# Fitting a minibinder to the ATP synthase epsilon chain

The site on this ATP synthase epsilon chain, from Acidobacteriota, posed a mixed chemical problem. Its strands presented nonpolar side chains beside charged ones, with loops at the margins, so a binder had to cover greasy surface while accommodating nearby charges and backbone polar groups.

Target sequence: MNALKLEILTPEKAVLNEEVMQVELQGEYGRLGILPEHTSLIAKLDFGILEYTKADKEIKKILCGKGVLEINNNHMMVLVDSAEDPENIDVNRAEEAKKRAEERLKSKDSKIDTYRAELALKRAIQRIQFSKRK

Starting binder, 82 residues: QPPPYKVPILDDDGEPVLFPVDIDDPEEKRLIEEIRSLRRRAAESANGDPEKRKESFRLALEAIEPLSELREEALREARRRQ

The predicted pose of the binder on its target:
């Protein structure tokens, strides 16, 4: 019957501050499922979809970048480098970012960090896929 | 005393487990307190400098890295006691 206080922050803004019944998100080693009264936790977060369940059982989704999670005293703090609501995803910008990452991966230019290009491609693909599931 | 934080690690079978931080280890205690302090500063910067908030996020992410090594050693020690 308890609710969990969920806060989501990016470096640019506070994204969410609500009481929720459940959160599922992408940890470094797999999905993490958080219910109210969870034990104290610090975890590294990877790029992926965060889902939270409101008191009326509506499920909301946010595409989150890498970050850190802290849970203490029934307060879940999610600090991520990006957070995108499906209604706010700029599909055209995501398609352009995908094209740029693909071109970087095809390039033999030794100045291009292929690891970073692969991460950018993964982020762009996830944003496009997330926006299509509206 | 507040309950100890747990951190996800991989066990010897490659399965994720939540393992408690050893608050009696000065380095683990320092790292946890540093992460919490950075998180608190990032959260309190409602009207703060965005670049300082980005720095606090980056530092918090970096502080988690060395904790993984300490956690794996602690898990091995706990298994020896069983």
């Amino acid at each position: 019957m308890n609710a969990l206080k969920l806060e989501i922050l990016t470096p640019e803004k506070a994204v969410l501050n609500e009481e929720v019944m459940q959160v599922e998100l992408q940890g470094e080693y797999g999905r993490l499922g958080i219910l109210p009264e969870h034990t104290s936790l610090i975890a590294k977060l990877d790029f992926g979809i965060l889902e939270y369940t409101k008191a009326d059982k509506e499920i909301k989704k946010i595409l989150c970048g890498k970050g850190v999670l802290e849970i203490n005293n029934n307060h879940m703090m999610v600090l991520v480098d990006s957070a995108e609501d499906p209604e706010n995803i700029d599909v055209n910008r995501a398609e352009e970012a995908k094209k740029r990452a693909e071109e970087r991966l095809k390039s033999k230019d030794s100045k291009i960090d292929t690891y970073r290009a692969e991460l950018a491609l993964k982020r762009a693909i996830q944003r496009i896929q997330f926006s299509k599931r509206k | 005393q507040p309950p100890p934080y747990k951190v996800p690690i991989l066990d010897d079978d490659g399965e994720p487990v939540l393992f408690p931080v050893d608050i009696d280890d000065p380095e683990e205690k320092r790292l946890i307190e540093e992460i919490r302090s950075l998180r608190r500063r990032a959260a309190e910067s409602a009207n703060g400098d965005p670049e300082k908030r980005k720095e606090s996020f980056r530092l918090a992410l970096e502080a988690i890295e060395p904790l993984s090594e300490l956690r794996e050693e602690a898990l091995r020690e706990a298994r020896r006691r069983q």

Initially, the binder's first strand paired with the target's backbone at S40 and I42, while two helices covered the target's I42, V68, M77 and L79 and formed salt bridges to its K44 and E70. Every structure, and every gain, loss or tie reported here, was computed rather than measured.

## Variant 1: K to V at position 6

Binder K6, in the first strand, lay against target T39 and shared backbone hydrogen bonds with S40 and I42. Replacing it with valine improved predicted binding, and the mutation was kept.

V6 had no persistent target contact in this model, and binder Y5 lost its hydrogen bond to target E70, although binder R36 gained packing against target I42. Valine's preference for strands may have helped; the contacts gave no clear explanation.

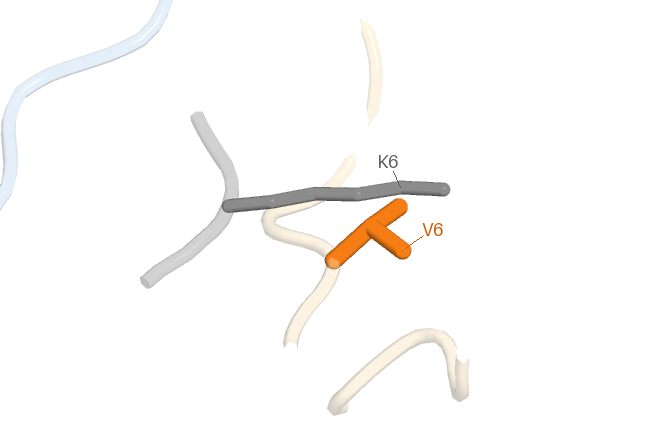
K to V at binder position 6, with the old side chain gray and the new one orange; target residues, blue in close-ups, are too distant to appear here. These views use one predicted model apiece and draw its polar contacts as dashes; a bond that most other predictions lack is treated as absent in the text.

## Variant 2: P to A at position 8

In the best design so far, binder P8 rested on target Y29 from the first strand. Alanine was strongly disfavored by the calculation and was dropped.

No reliable binding pose emerged. In this background, the proline ring may have been needed for packing or to restrain the strand.

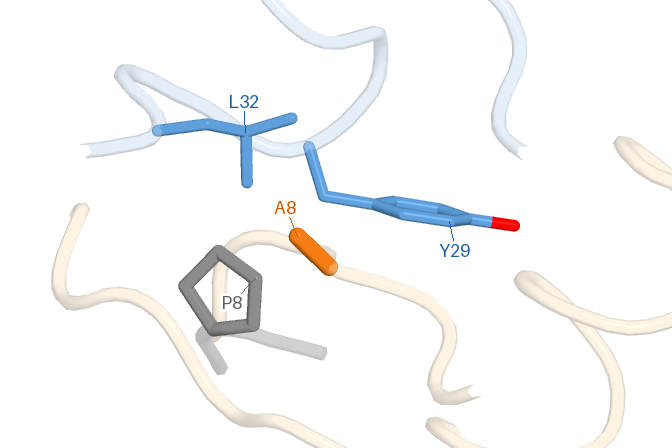
P to A at binder position 8, overlaid on the earlier pose beside target Y29 and L32.

## Variant 3: L to V at position 67

Binder L67, in the second helix, only grazed target I42. With valine, the modelled interaction got weaker, so leucine stayed.

V67 made no lasting contact, and binder R71 lost a hydrogen bond to the backbone of target I42, though binder Y5 regained contacts. A shorter, beta-branched residue probably suited the helix less well.

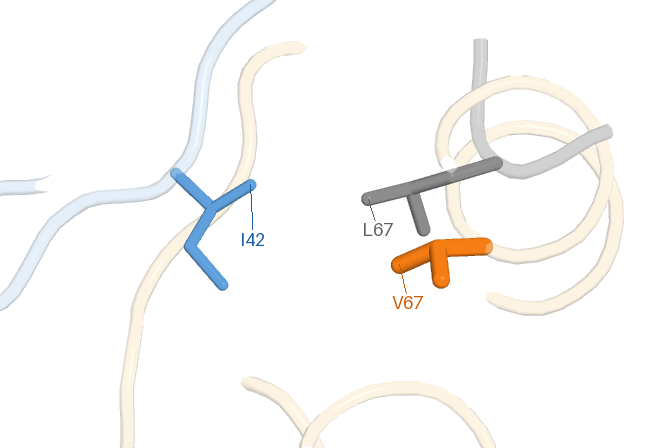
L to V at binder position 67, near target I42.

## Variant 4: P to M at position 16, F to L at position 57, I to L at position 64

Binder P16, in the second strand, had no consistent target contact. In the second helix, F57 touched target L9, T10, P11, L79 and V80, while I64 touched target A43, K44 and V68. The combination was computed to be favorable, and all three mutations were carried forward.

The pose shifted. M16 reached target Y29 and L32, L57 sat on target G67, L79, V80 and D81, and L64 met target I42, K44 and V68. Better nonpolar fit was a plausible cause, but this variant could not apportion credit.

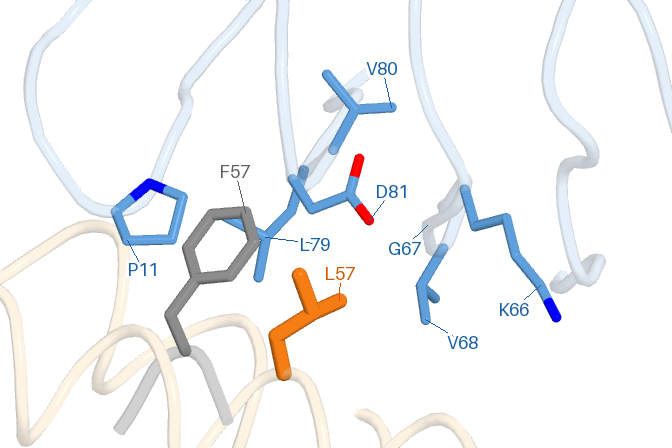
F to L at binder position 57, with target P11, G67, V68, L79, V80 and D81.

## Variant 5: L to F at position 57

Binder L57 lay against target G67, L79, V80 and D81. Restoring phenylalanine reduced predicted binding, and leucine was retained.

F57 touched the same residues, while binder L61 lost contact with target K44 and binder R39 gained one with target L79. This reversal supported a contribution from leucine, perhaps because it fitted the shifted pose better than a rigid ring.

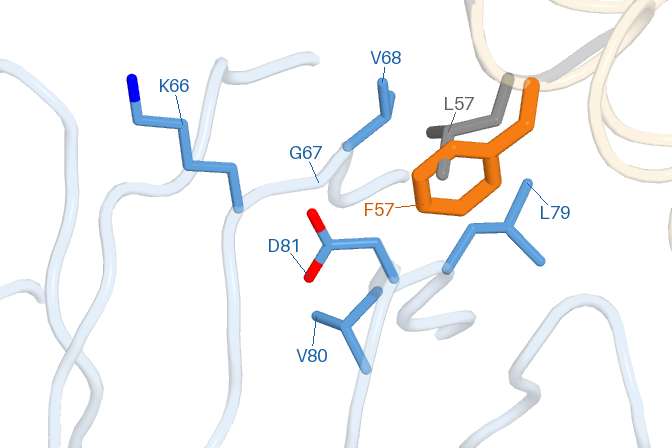
L to F at binder position 57, facing target G67, L79, V80 and D81.

## Variant 6: L to M at position 18

From the second strand, binder L18 brushed target H38 and L41. Predicted binding was essentially unchanged with methionine, which was not adopted.

M18 packed against target L41, but binder L64 lost contact with target V68. The gain and loss may have offset each other.

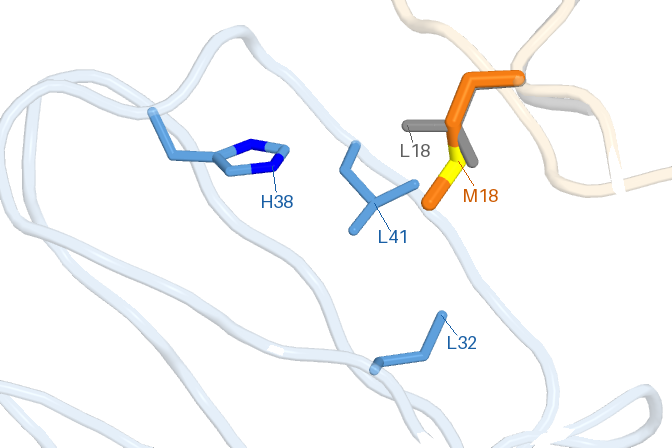
L to M at binder position 18, near target L32, H38 and L41.

## Variant 7: R to F at position 39

Binder R39, in the first helix, formed a salt bridge with target E70 and lay against M77. The calculation favored phenylalanine, and this became the best design so far.

F39 spread across target V68, L69, E70 and M77. Binder A43 also met target M77, and binder R53 gained a hydrogen bond to the backbone of target T10. This largely greasy patch apparently suited a nonpolar side chain better than a charged one, even without the salt bridge.

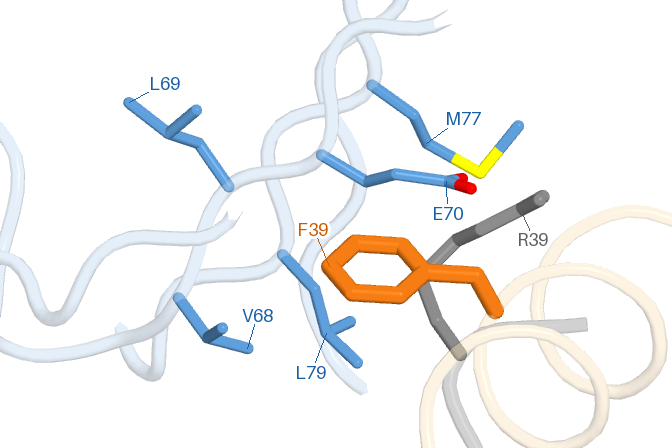
R to F at binder position 39, over target V68, L69, E70, M77 and L79.

## Variant 8: P to Y at position 4, Y to E at position 5, R to E at position 40

In the binder's opening loop, P4 skimmed target T39 and S40, while Y5 covered target S40, L41, I42, E70 and N72 and hydrogen-bonded to E70. Binder R40, in the first helix, had no regular target contact. Together the mutations were computed to be unfavorable, and none was kept.

E5 touched only target S40, while Y4 stayed marginal and E40 remained out of contact. Exchanging a well-packed ring for an acid near target E70 was the likeliest cause, though it was not tested alone.

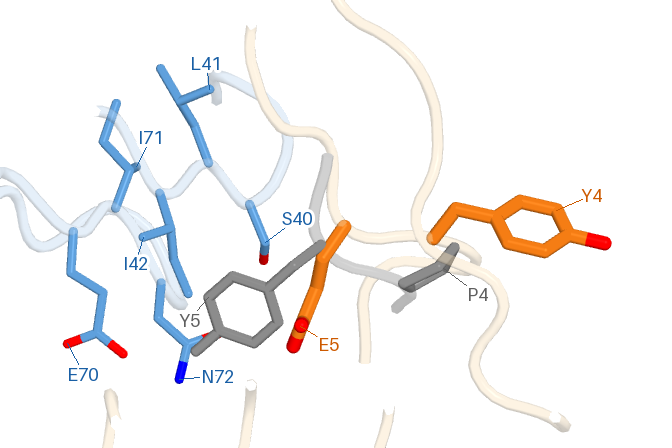
Y to E at binder position 5 and P to Y at position 4, with target S40, L41, I42, E70 and N72.

## Variant 9: I to V at position 9

Binder I9, in the first strand, made only glancing contact with target Y29. The modelled interaction got stronger with valine, which was carried forward.

V9 touched Y29 just as lightly, so the contacts did not account for the gain.

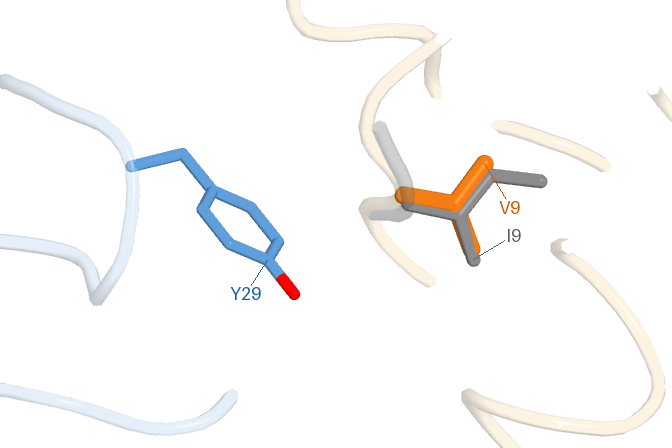
I to V at binder position 9, near target Y29.

## Variant 10: F to V at position 39

Binder F39 covered target V68, L69, E70 and M77. Valine was computed to be about neutral, and phenylalanine remained.

V39 reached only target M77, while binder L61 picked up target G67. Nonpolar character therefore seemed to matter more here than the breadth of the ring.

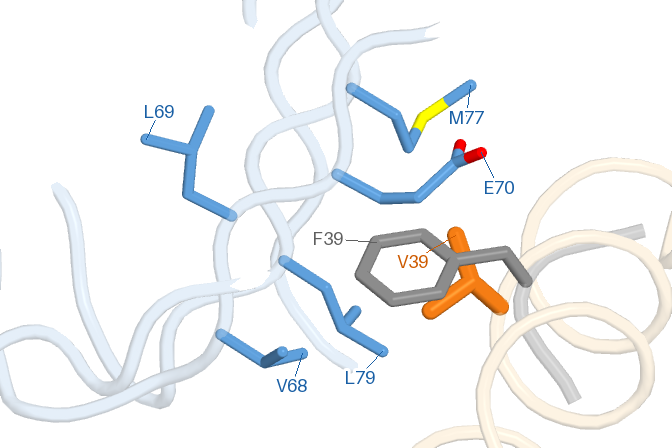
F to V at binder position 39, with target V68, L69, E70, M77 and L79.

## Variant 11: L to I at position 10

Binder L10, in the first strand, leaned on target Y29. Isoleucine left predicted binding much the same and was not taken up.

I10 preserved the contact, suggesting that either isomer could serve against this aromatic ring.

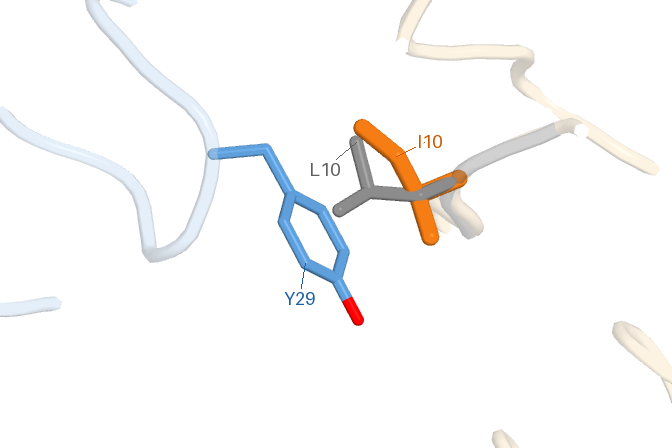
L to I at binder position 10, beside target Y29.

## Variant 12: V to Y at position 9

Binder V9 sat at the fringe of target Y29. The calculation disfavored tyrosine, so valine stayed.

Y9 hardly engaged Y29 either, and binder V7 and L64 both lost their packing against target I42. Extra bulk may have disturbed the binder's seating, consistent with valine also outperforming isoleucine.

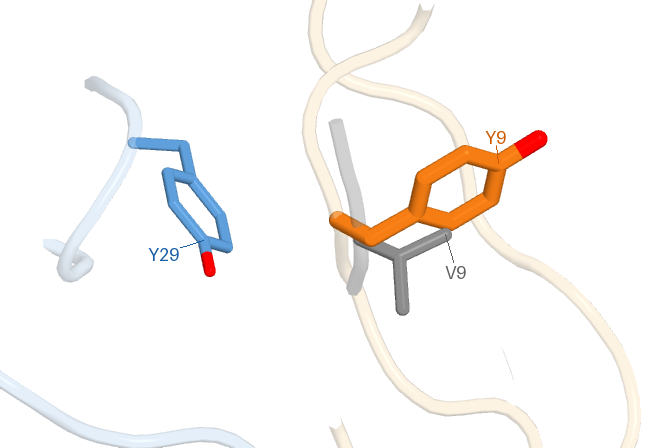
V to Y at binder position 9, near target Y29.

## Variant 13: F to Y at position 39

Tyrosine added a hydroxyl to binder F39, which rested on target V68, L69, E70 and M77. Predicted binding was sharply reduced, and the mutation was discarded.

Y39 packed against target V68, E70, M77 and L79, with modelled hydrogen bonds to the backbone of V68, M77, V78 and L79. Those strand backbone groups were probably already paired within the target, leaving little reward for burying a hydroxyl. Phenylalanine and valine both avoided that cost.

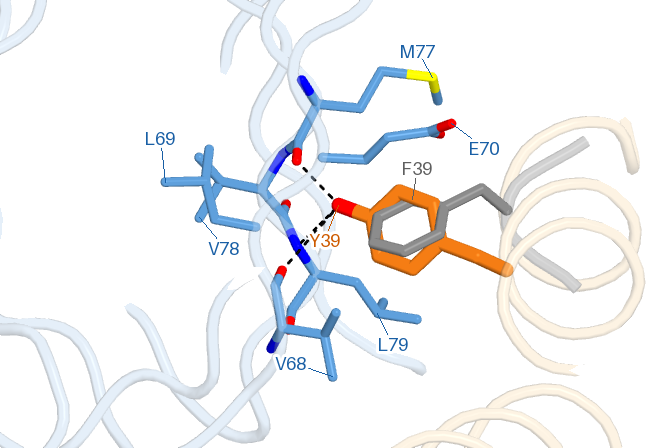
F to Y at binder position 39, against target V68, E70, M77, V78 and L79.

## Variant 14: P to A at position 8, R to S at position 53, L to D at position 61

Binder P8 touched target Y29, L41 and A43. In the second helix, R53 lay on target P11 and hydrogen-bonded to the backbone of T10 and K13, while L61 rested against target K44. This set was favored by the calculation and became the best design so far.

D61 formed a salt bridge and a backbone hydrogen bond with target K44. S53 kept the contact with target P11, and A8 only brushed target Y29 and I42. The new charge pair may have helped, but no mutation was isolated. Alanine at position 8, so costly earlier, was evidently tolerable in this altered background.

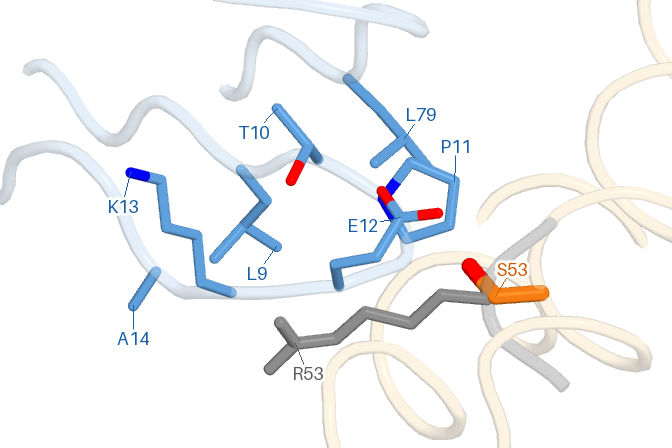
R to S at binder position 53, near target T10, P11, E12 and K13.

## Variant 15: E to S at position 65

Binder E65, in the second helix, formed a salt bridge with target K44 but also sat near the like-charged target E28. Serine made no appreciable difference to predicted binding, so glutamate remained.

S65 hydrogen-bonded to K44. Relief of repulsion may have balanced the lost salt bridge.

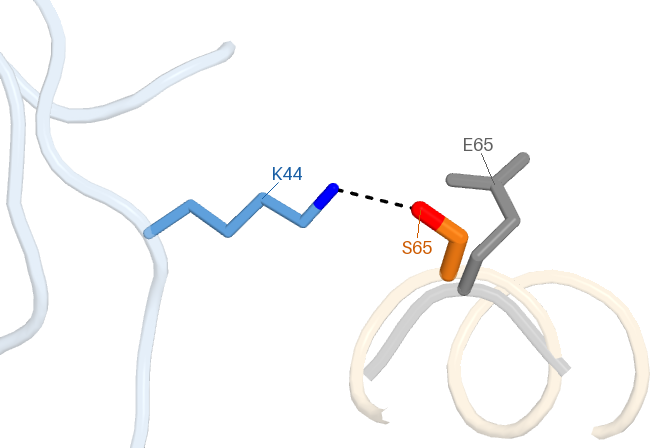
E to S at binder position 65, beside target K44.

## Variant 16: N to Q at position 47

Binder N47, in the loop between the helices, shared a backbone hydrogen bond with target P11 and lay against K13. The modelled interaction held roughly steady with glutamine, and asparagine was kept.

Q47 preserved both contacts and also reached target A14. The longer neutral amide apparently left the loop's placement intact.

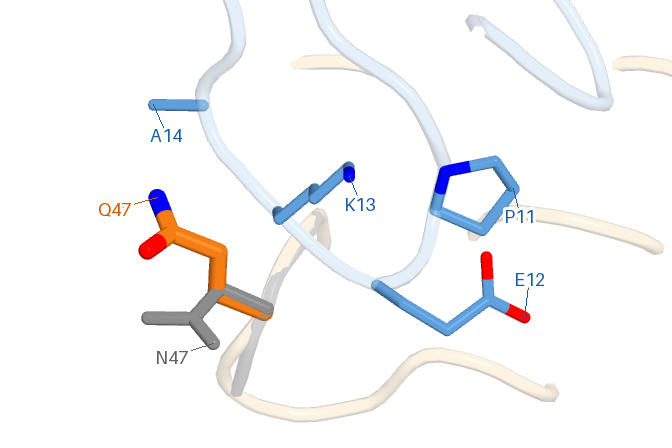
N to Q at binder position 47, with target P11, E12, K13 and A14.

## Variant 17: N to R at position 47

Arginine replaced the same binder N47, which was backbone-bonded to target P11 and packed against K13. It was computed to be highly unfavorable and was rejected.

R47 merely skirted target P11, E12 and A14. The backbone bond disappeared, and binder P50 lost contact with target P11. A long positive side chain near target K13 may have displaced the loop, which neither amide did.

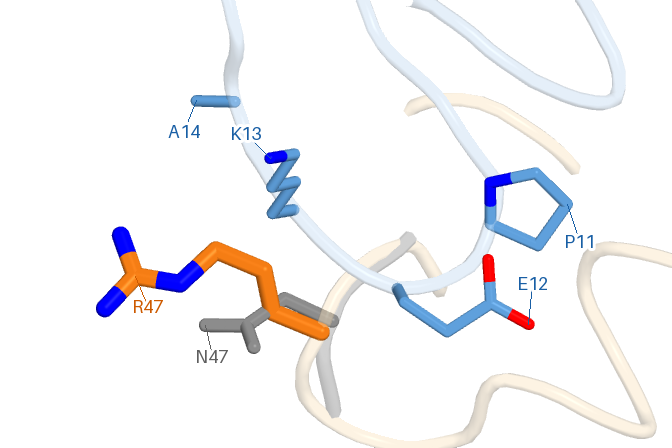
N to R at binder position 47, with target P11, E12, K13 and A14.

## The final design

Variant 14 was the best overall, with a confidently modelled interface and predicted binding far better than that of the starting design.

Final sequence: QPPPYVVAVLDDDGEMVLFPVDIDDPEEKRLIEEIRSLFRRAAESANGDPEKSKESLRLADEALEPLSELREEALREARRRQ

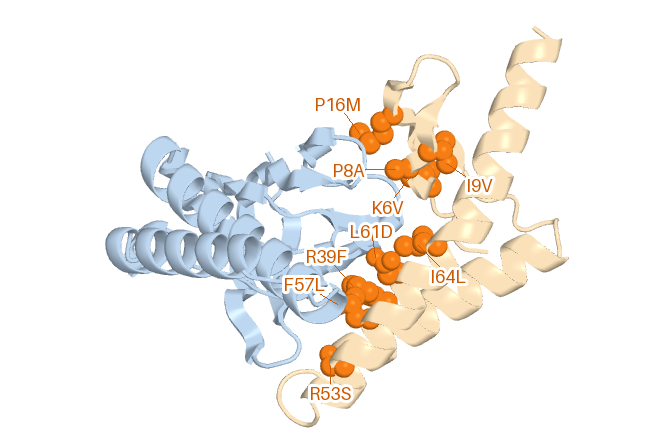
The final complex, with the target pale blue, the binder pale orange and side chains that differ from the start as orange spheres.

## What the predictions favored at this site

The predictions favored nonpolar cover over the target's strands. Binder position 39, facing target V68, M77 and L79, did best with phenylalanine or valine. Leucine was preferred to phenylalanine at binder position 57, and binder I35 and L64 covered target I42. Against target Y29, binder position 10 accepted leucine or isoleucine, alongside M16.

Around this core, the favored design paired binder V6 with the target backbone at S40 and I42, and placed binder Y5 and R36 against target E70. Binder D61 and E65 complemented target K44, although serine also served at 65. A neutral amide at binder position 47 preserved the backbone bond to target P11, and small valine was preferred at binder position 9.

The calculations argued against tyrosine at binder positions 9 and 39, arginine at 47, valine at 67, and the combination that removed Y5. Alanine at position 8 depended on its background. Additional contacts alone did not ensure stronger predicted binding, particularly when they buried a polar group in the nonpolar patch.